Designing an antibody Fv against a Kitasatospora Clp R domain-containing protein

The target is a Clp R domain-containing protein from Kitasatospora: MTEHTLAPTDGPDALDDLLDAARAGTVERGHNEVATGHLLLALHGQVPGVAPGALAEAVGRSLAAHTWSRFPVPAGEFPPLSRYAGEVHQRLADGGPGPLAARLPPAVLECEPSGPGRLALHALGLTTRRAHRELVSAAAGRVSAPAGRRAGARRGRSRPAW

The starting Fv, numbered sequentially along each chain: VH: QVQLQESGPGLVKPSQTLSLTCTVSAYSIIGIVYWNWIRQHPGKGLEWIGYIDNSGSTNYNPSLKSRVTISRDTSKNQFSLKLSSVTAADTAVYYCARKRILSQFGSWGQGTTLTVSS VL: DIQMTQSPSSLSASVGDRVTITCRASQNINSNLAWYQQKPGKVPKPLIYSANLRSSGVPSRFSGSGSGTDFTLTISSLQPEDVATYFCHQYYSDSYTFGAGTKLELK

Modelled complex:
Amino acid sequence: MTEHTLAPTDGPDALDDLLDAARAGTVERGHNEVATGHLLLALHGQVPGVAPGALAEAVGRSLAAHTWSRFPVPAGEFPPLSRYAGEVHQRLADGGPGPLAARLPPAVLECEPSGPGRLALHALGLTTRRAHRELVSAAAGRVSAPAGRRAGARRGRSRPAW
Amino acid sequence: QVQLQESGPGLVKPSQTLSLTCTVSAYSIIGIVYWNWIRQHPGKGLEWIGYIDNSGSTNYNPSLKSRVTISRDTSKNQFSLKLSSVTAADTAVYYCARKRILSQFGSWGQGTTLTVSS
Amino acid sequence: DIQMTQSPSSLSASVGDRVTITCRASQNINSNLAWYQQKPGKVPKPLIYSANLRSSGVPSRFSGSGSGTDFTLTISSLQPEDVATYFCHQYYSDSYTFGAGTKLELK
Repeated sequence: MTEHTLAPTDGPDALDDLLDAARAGTVERGHNEVATGHLLLALHGQVPGVAPGALAEAVGRSLAAHTWSRFPVPAGEFPPLSRYAGEVHQRLADGGPGPLAARLPPAVLECEPSGPGRLALHALGLTTRRAHRELVSAAAGRVSAPAGRRAGARRGRSRPAW
Repeated sequence: QVQLQESGPGLVKPSQTLSLTCTVSAYSIIGIVYWNWIRQHPGKGLEWIGYIDNSGSTNYNPSLKSRVTISRDTSKNQFSLKLSSVTAADTAVYYCARKRILSQFGSWGQGTTLTVSS
Repeated sequence: DIQMTQSPSSLSASVGDRVTITCRASQNINSNLAWYQQKPGKVPKPLIYSANLRSSGVPSRFSGSGSGTDFTLTISSLQPEDVATYFCHQYYSDSYTFGAGTKLELK
């Protein structure tokens, strides 16, 4: 079946769209449960404060390093949510200000003590405090500049007084 | 967000074929979805009639299967129910609804009342 | 078909009460169970799916539990706006079935 690809949207369907996209990404990778990393990837680079390519790369590395169960999902079934992906889902279902993509990183960091989602966010410098700051900005209608692709500028920026 | 709207005649005579259409707007197509018809008799519970998926595959409630046809017009973003040989027992509110795999009926139309009257 | 037996068929409770509604499947459905709320003259509203996951926007006083054949919907502190009929629904098989409903009223 050919299906149209749509970006996740705000509104009553947004959480369901996130889960559908995450499940699809989990199946594509041959993984046997939907982890918090799959949720992060499913937002198609809409997470504020990071560049889309940087997030996808960091999450991809974290998922590749993760130990997966050897038991495949039975034919005709789909992978279940991991415990922490389930807890993140419940946190997102409670609602709150801001778009889903801005609410997801703080939810991952608050719910998951260690694991692929947290590791990927920390690799990008998206600490709990920074993720909440991005959420506040997004809830106020601001769009933060992406943080990725500035490595060279940062290393060469400590210049003497000029 | 997905919106569903039923349309149909409201009143049908016994032995005729009921024909209802659901128009779907602004929908996500990520993942596997099922397009359903569900009815509710006056003062009673919900009865699932059948679905059609995005591949055109159908599945019907066994108790209704001999009288039910569900079809889809992808060019109009519509799917339709035909229920043949109706009787007074088919009087109900008819809903269209979208269900995602491993999930609930998350989006419902407002329902349309069908009355079968001689 | 998988039969869904819902109990009680009706109950009355006071604001603030903890309310429990049960649903039993005639065979193992894993966690493929949803709960809906329907108010008079309104369409059913999704509450819970996968036995215990709240749908978006559903207040946290609603919770679901169970797996296999026995499932429970709990309202931790009943509010006046929770007066409704509640239905369970199995989607383990491709022939979906609903419970007969539980009508919840205020005392």

Every structure here is a model, so read each effect on binding as a prediction rather than a measurement.

1. The first variant swaps heavy-chain D53->P in CDR-H2 and light-chain S55->W in CDR-L2. The starting design is our template, meaning the best design so far, but it has no reliable pose from which to read contacts. Predicted affinity is lower. The variant's placement is also uncertain, leaving the loss unexplained.

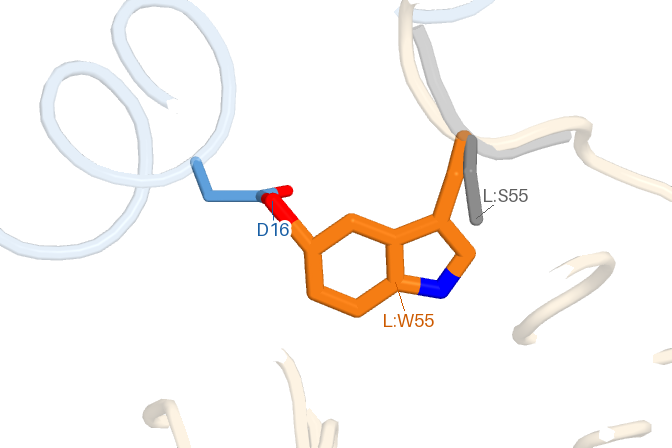
Light-chain S55->W with target D16, showing the old side chain in gray, the new one in orange and the target in blue. Here and below, any dashes link polar atoms that lie close in one sampled model; the description keeps to bonds found in a majority of the models.

2. Next come heavy-chain N54->S, S55->Y and R100->E, with light-chain S56->T, all at positions whose contacts are unknown. The set is predicted to weaken binding. No dependable pose emerges, so the charge reversal in CDR-H3 is only a suspect.

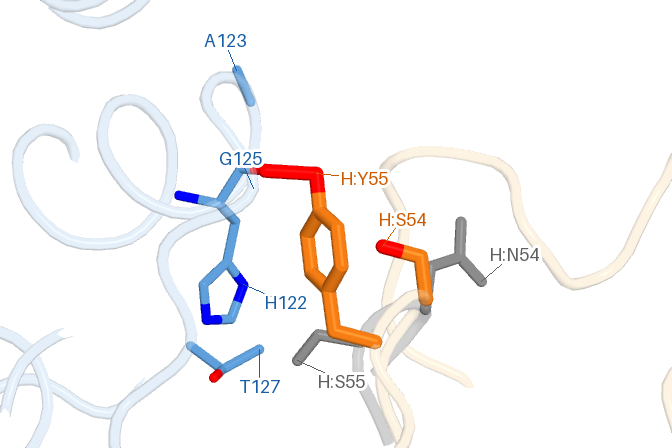
Heavy-chain S55->Y and N54->S with target H122, A123, G125 and T127, the old binder overlaid on the new pose.

3. Heavy-chain I29->V and N54->L join light-chain Y49->D, which trades a framework aromatic for an acid. None of the old residues has an assignable partner. Predicted affinity is lower, and the model is too uncertain to say why.

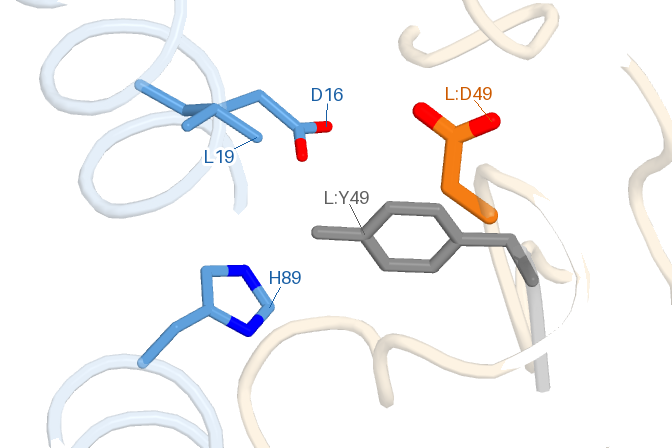
Light-chain Y49->D with target D16, L19 and H89.

4. This variant combines heavy-chain G31->T and S55->A with light-chain L53->F and R54->N, again without known contacts. The swaps are predicted to weaken binding. With the Fv still unplaced, there is no structural explanation.

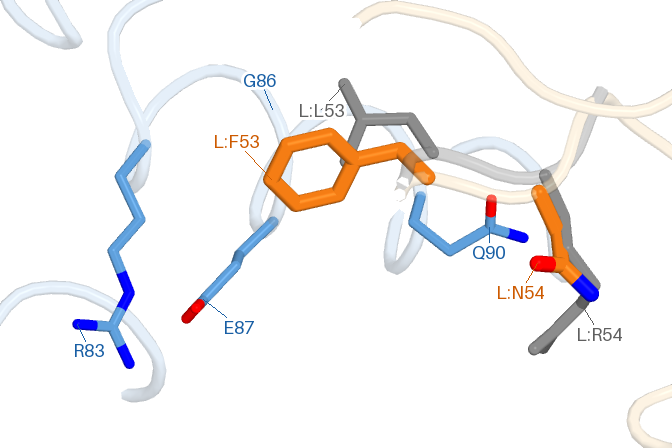
Light-chain L53->F and R54->N with target R83, G86, E87 and Q90, the old binder overlaid on the new pose.

5. Heavy-chain I29->L, R98->I and L102->M go in with light-chain L53->R, still on the starting template with its unresolved contacts. Predicted affinity comes out lower. The pose remains in doubt, so no single swap can be blamed.

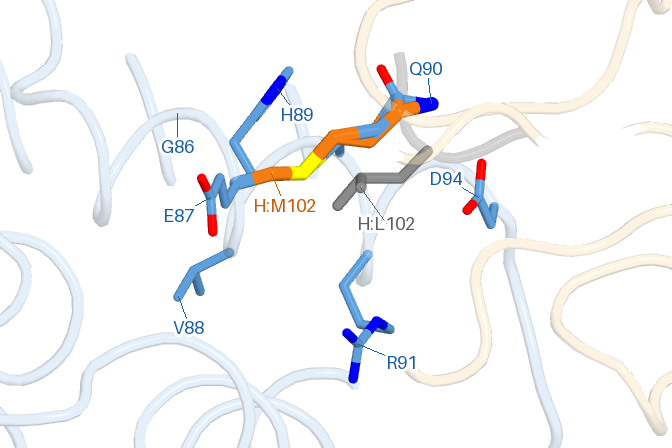
Heavy-chain L102->M with target G86 through R91 and D94, the old binder overlaid on the new pose.

6. Heavy-chain I30->G in CDR-H1 and L102->F in CDR-H3 replace two aliphatic residues with no established partners. Predicted affinity is higher, and this variant becomes the template. The Fv now adopts a credible pose, with heavy-chain F102 resting against target F78, while heavy-chain G30 makes no lasting contact. Packing between the two aromatic rings may anchor CDR-H3, although the glycine could also help by changing its loop's shape.

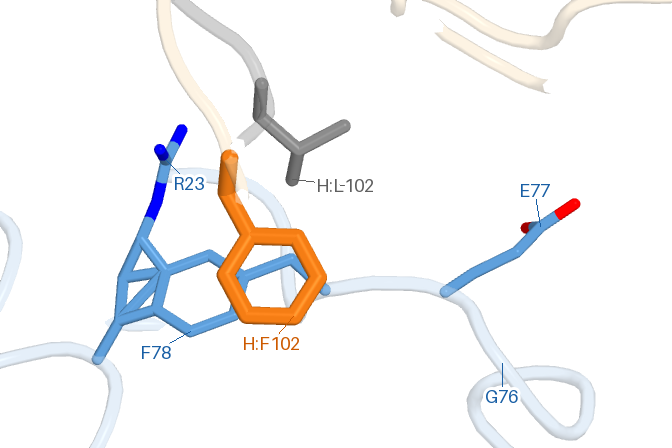
Heavy-chain L102->F with target R23, G76, E77 and F78.

7. Heavy-chain G31->L is paired with light-chain R54->T. The glycine has no stable partner, but the arginine forms a salt bridge with target D94 and a backbone hydrogen bond to target Q90. Predicted affinity is much lower. The pose becomes unreliable again, perhaps because short, neutral threonine cannot replace the salt bridge, though the leucine may share the blame.

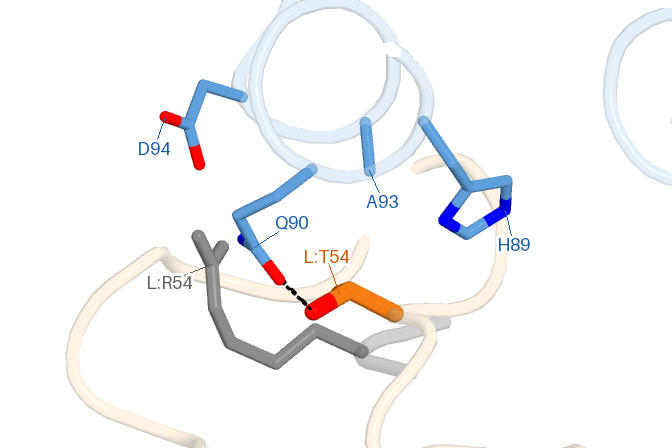
Light-chain R54->T with target H89, Q90, A93 and D94.

8. Heavy-chain Q104->R changes a residue that grazes target D16, and light-chain N32->H changes one with no regular contact. Together they are predicted to strengthen binding greatly, and both enter the template. Heavy-chain R104 forms a salt bridge with target D16, while the histidine has no steady partner in this model. The pose shifts, and heavy-chain R100 stops packing against target D20. Pairing a long, positive side chain with an acidic helix is the likeliest gain, though the swaps are not tested separately.

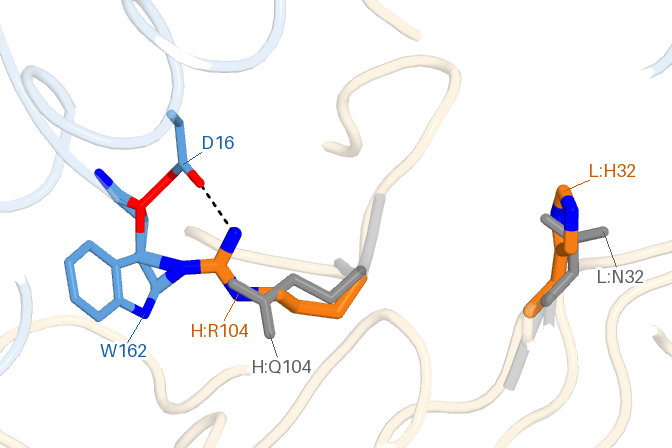
Heavy-chain Q104->R and light-chain N32->H with target D16 and W162.

9. Both swaps here lie in CDR-H3: heavy-chain F102->L and R104->I. The phenylalanine packs against target R23 and F78 and makes a backbone hydrogen bond to R23; the arginine pairs with target D16. This variant is predicted to weaken binding sharply. It has no trustworthy pose, suggesting that aliphatic side chains cannot stand in for the ring and the charge together.

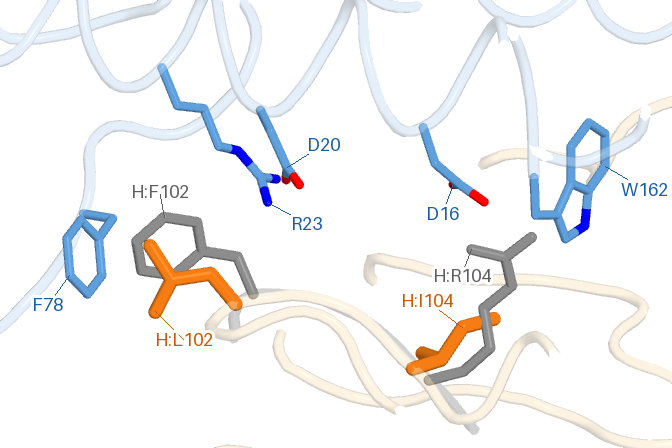
Heavy-chain F102->L and R104->I with target D16, D20, R23 and F78, the variant overlaid on the template's pose.

10. The light chain takes N30->K, Y49->G, N52->S and S56->D. In the template, light-chain N30 hydrogen-bonds to target E77, and Y49 lies against target L19 and H89, hydrogen-bonding to the latter. Light-chain N52 makes a backbone hydrogen bond to target Q90, and S56 brushes target A93. Predicted affinity is far lower. Light-chain K30 gains a salt bridge with target E77, S52 keeps the backbone bond, and D56 meets target L15, while CDR-H3 adds contacts with target D17 and D20. Glycine, however, retains none of the tyrosine's interactions, a loss that probably outweighs those gains.

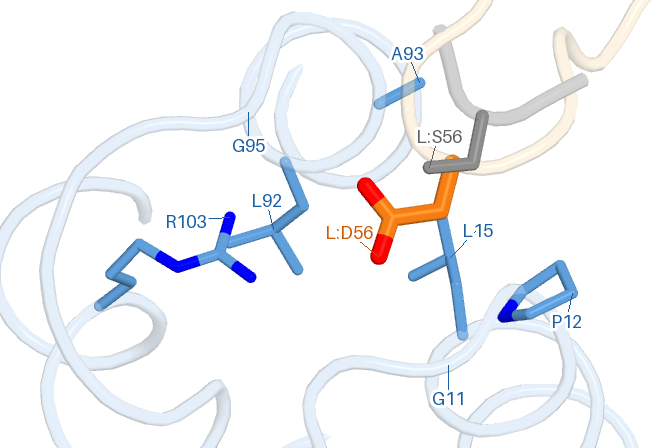
Light-chain S56->D with target G11, P12, L15, A93 and G95.

11. Heavy-chain F102->L and R104->G come with light-chain Y92->S. The phenylalanine contacts target R23 and F78, the arginine pairs with target D16, and the tyrosine hydrogen-bonds to target E77. The trio is predicted to weaken binding greatly. Leucine keeps the packing but loses the backbone bond to target R23, and both small replacements disengage. In the shifted pose, new CDR-H3 contacts with target D13, D20 and F78 apparently cannot make up for the missing bonds.

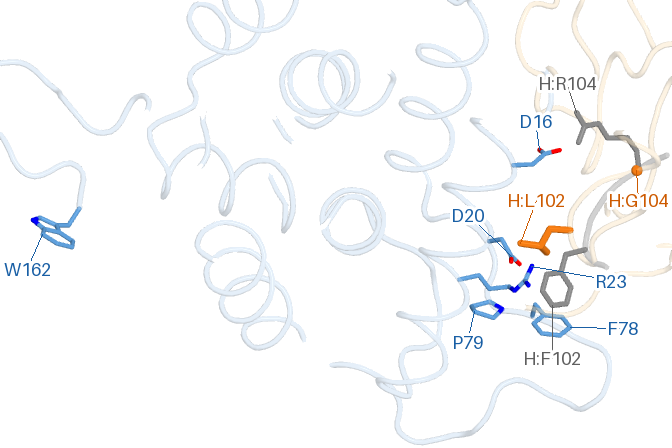
Heavy-chain F102->L and R104->G with target D16, D20, R23 and F78.

12. Heavy-chain V33->I alters a residue without a stable contact, while light-chain Y92->N replaces the tyrosine bonded to target E77. Predicted affinity is essentially unchanged, so the template stays. The asparagine only skims target G76. As the Fv moves, heavy-chain R98 gains a salt bridge with target D17, and heavy-chain R100 transfers its packing from target D16 to D17 and D20. Light-chain N30 and N52 lose their hydrogen bonds, so gains and losses may cancel.

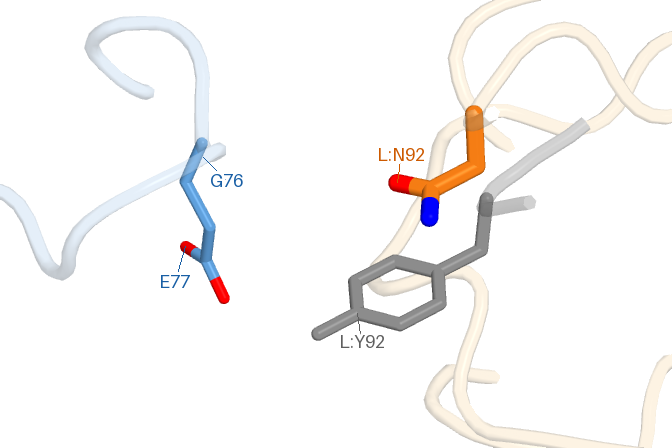
Light-chain Y92->N with target G76 and E77.

13. Heavy-chain D53->S and I101->K change residues with no consistent partners, and light-chain N30->Y replaces one hydrogen-bonded to target E77. Predicted affinity is higher, making this the new template. The tyrosine spreads across target A75, G76 and E77 and hydrogen-bonds to the A75 backbone; the lysine makes a backbone hydrogen bond to target D20. The pose adjusts, adding a salt bridge between heavy-chain R98 and target D17 while shedding some contacts, including light-chain N52's bond to target Q90. Broader loop coverage and more positive charge near the acidic helix could both contribute.

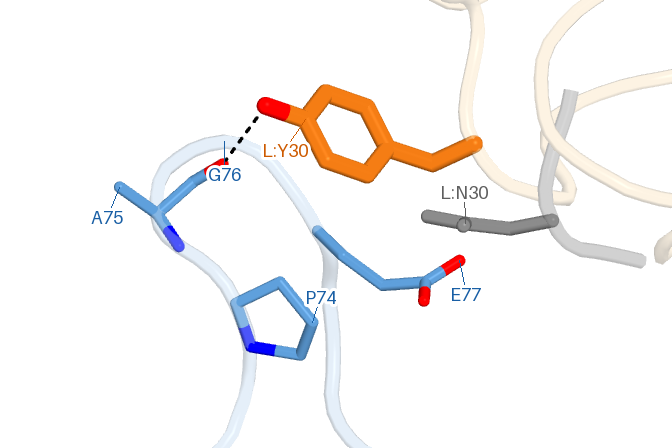
Light-chain N30->Y with target P74, A75, G76 and E77.

14. Next are heavy-chain K101->L and S107->D, plus light-chain S55->H. The heavy-chain residues hydrogen-bond to target D20 and D13, respectively, and the light-chain serine just reaches target A93. Predicted affinity is much lower. Histidine keeps that glancing contact, but leucine disengages and the new aspartate sits close to target D13. The pose shifts, breaking heavy-chain R98's salt bridge with target D17. Repulsion between the two acids is a plausible cause, compounded by losing the lysine.

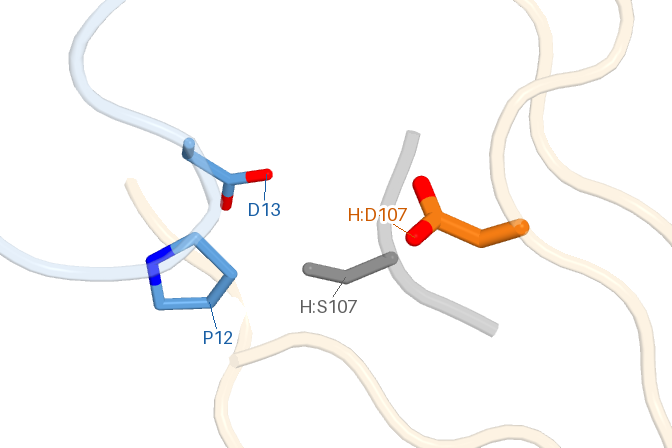
Heavy-chain S107->D with target P12 and D13.

15. This variant carries heavy-chain F102->L with light-chain H32->N and N52->D. In the current template, the phenylalanine packs against target D20, R23, A24 and F78, the histidine leans on target E77 and F78, and the asparagine grazes target Q90. The combination is predicted to weaken binding. Leucine holds only target R23 and F78, light-chain N32 loses contact, and light-chain D52 remains peripheral. Heavy-chain K101 and light-chain Y30 also lose hydrogen bonds, suggesting that the replaced rings help seat their neighbors.

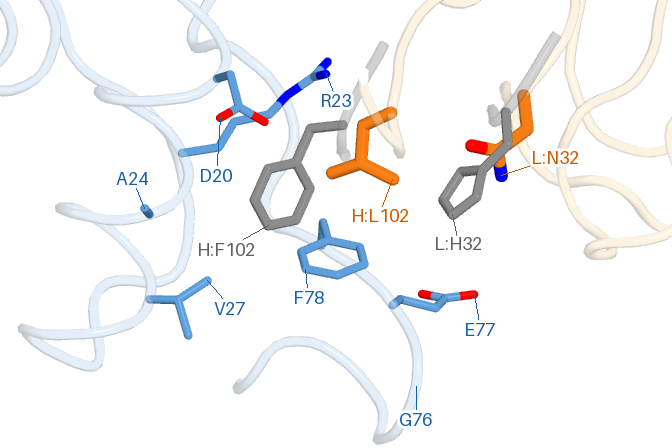
Heavy-chain F102->L and light-chain H32->N with target D20, R23, A24, E77 and F78.

16. Heavy-chain V33->I and S55->D, both without steady contacts, accompany light-chain S56->Y and Y92->N. Light-chain S56 lightly touches target L15 and A93, and Y92 rests on target G76. These swaps are predicted to strengthen binding, and all are kept. Light-chain Y56 nestles among target D10, G11, P12, L15, A93 and G95, hydrogen-bonding to D10; the other new residues make little or no contact. Heavy-chain V2 reaches target D13 and F102 reaches target V27, although heavy-chain R100 loses a salt bridge with target D20. The new tyrosine probably drives the gain by spanning two target segments, but no variant isolates it.

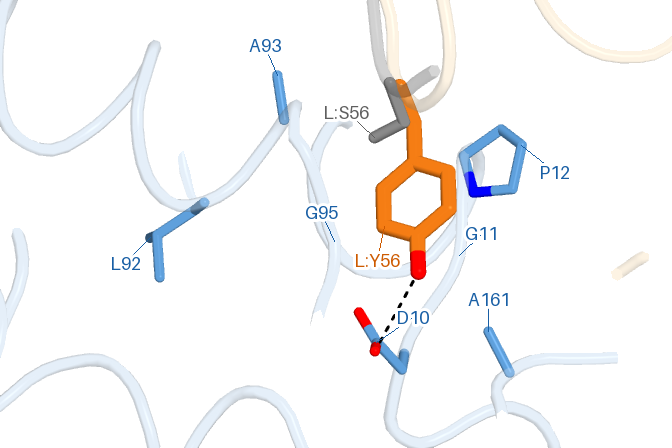
Light-chain S56->Y with target D10, G11, P12, A93 and G95.

Variant 16 is the best design overall, accumulating the swaps from variants 6, 8, 13 and 16. Its interface is confidently modeled, and its predicted affinity is far higher than the starting design's.

Its sequence: VH: QVQLQESGPGLVKPSQTLSLTCTVSAYSIGGIIYWNWIRQHPGKGLEWIGYISNDGSTNYNPSLKSRVTISRDTSKNQFSLKLSSVTAADTAVYYCARKRKFSRFGSWGQGTTLTVSS VL: DIQMTQSPSSLSASVGDRVTITCRASQNIYSHLAWYQQKPGKVPKPLIYSANLRSYGVPSRFSGSGSGTDFTLTISSLQPEDVATYFCHQYNSDSYTFGAGTKLELK

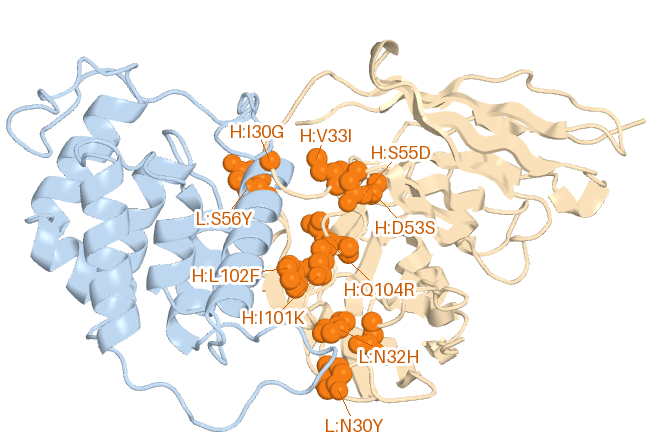
The final complex, with the target in pale blue, the binder in pale orange and side chains that differ from the start as orange spheres.

Against this target, the predictions favor a positively charged CDR-H3 facing the acidic helix. Heavy-chain R98 pairs with target D13 and D17, R100 with target D17, and R104 with target D16, supported by hydrogen bonds from heavy-chain K101, S103 and S107. Light-chain R54 adds a separate salt bridge to target D94.

They also favor aromatic rings around those charges: heavy-chain F102 between the helix and target F78, light-chain Y30, H32 and Y91 along the target loop from P74 to F78, light-chain Y49 against target L19 and H89, and light-chain Y56 between the target segments around P12 and A93.

The models argue against placing an acid beside target D13, removing the salt-bridging arginines, or shrinking heavy-chain F102 or light-chain Y49. Because every variant combines swaps, these preferences are inferences from patterns in the predictions.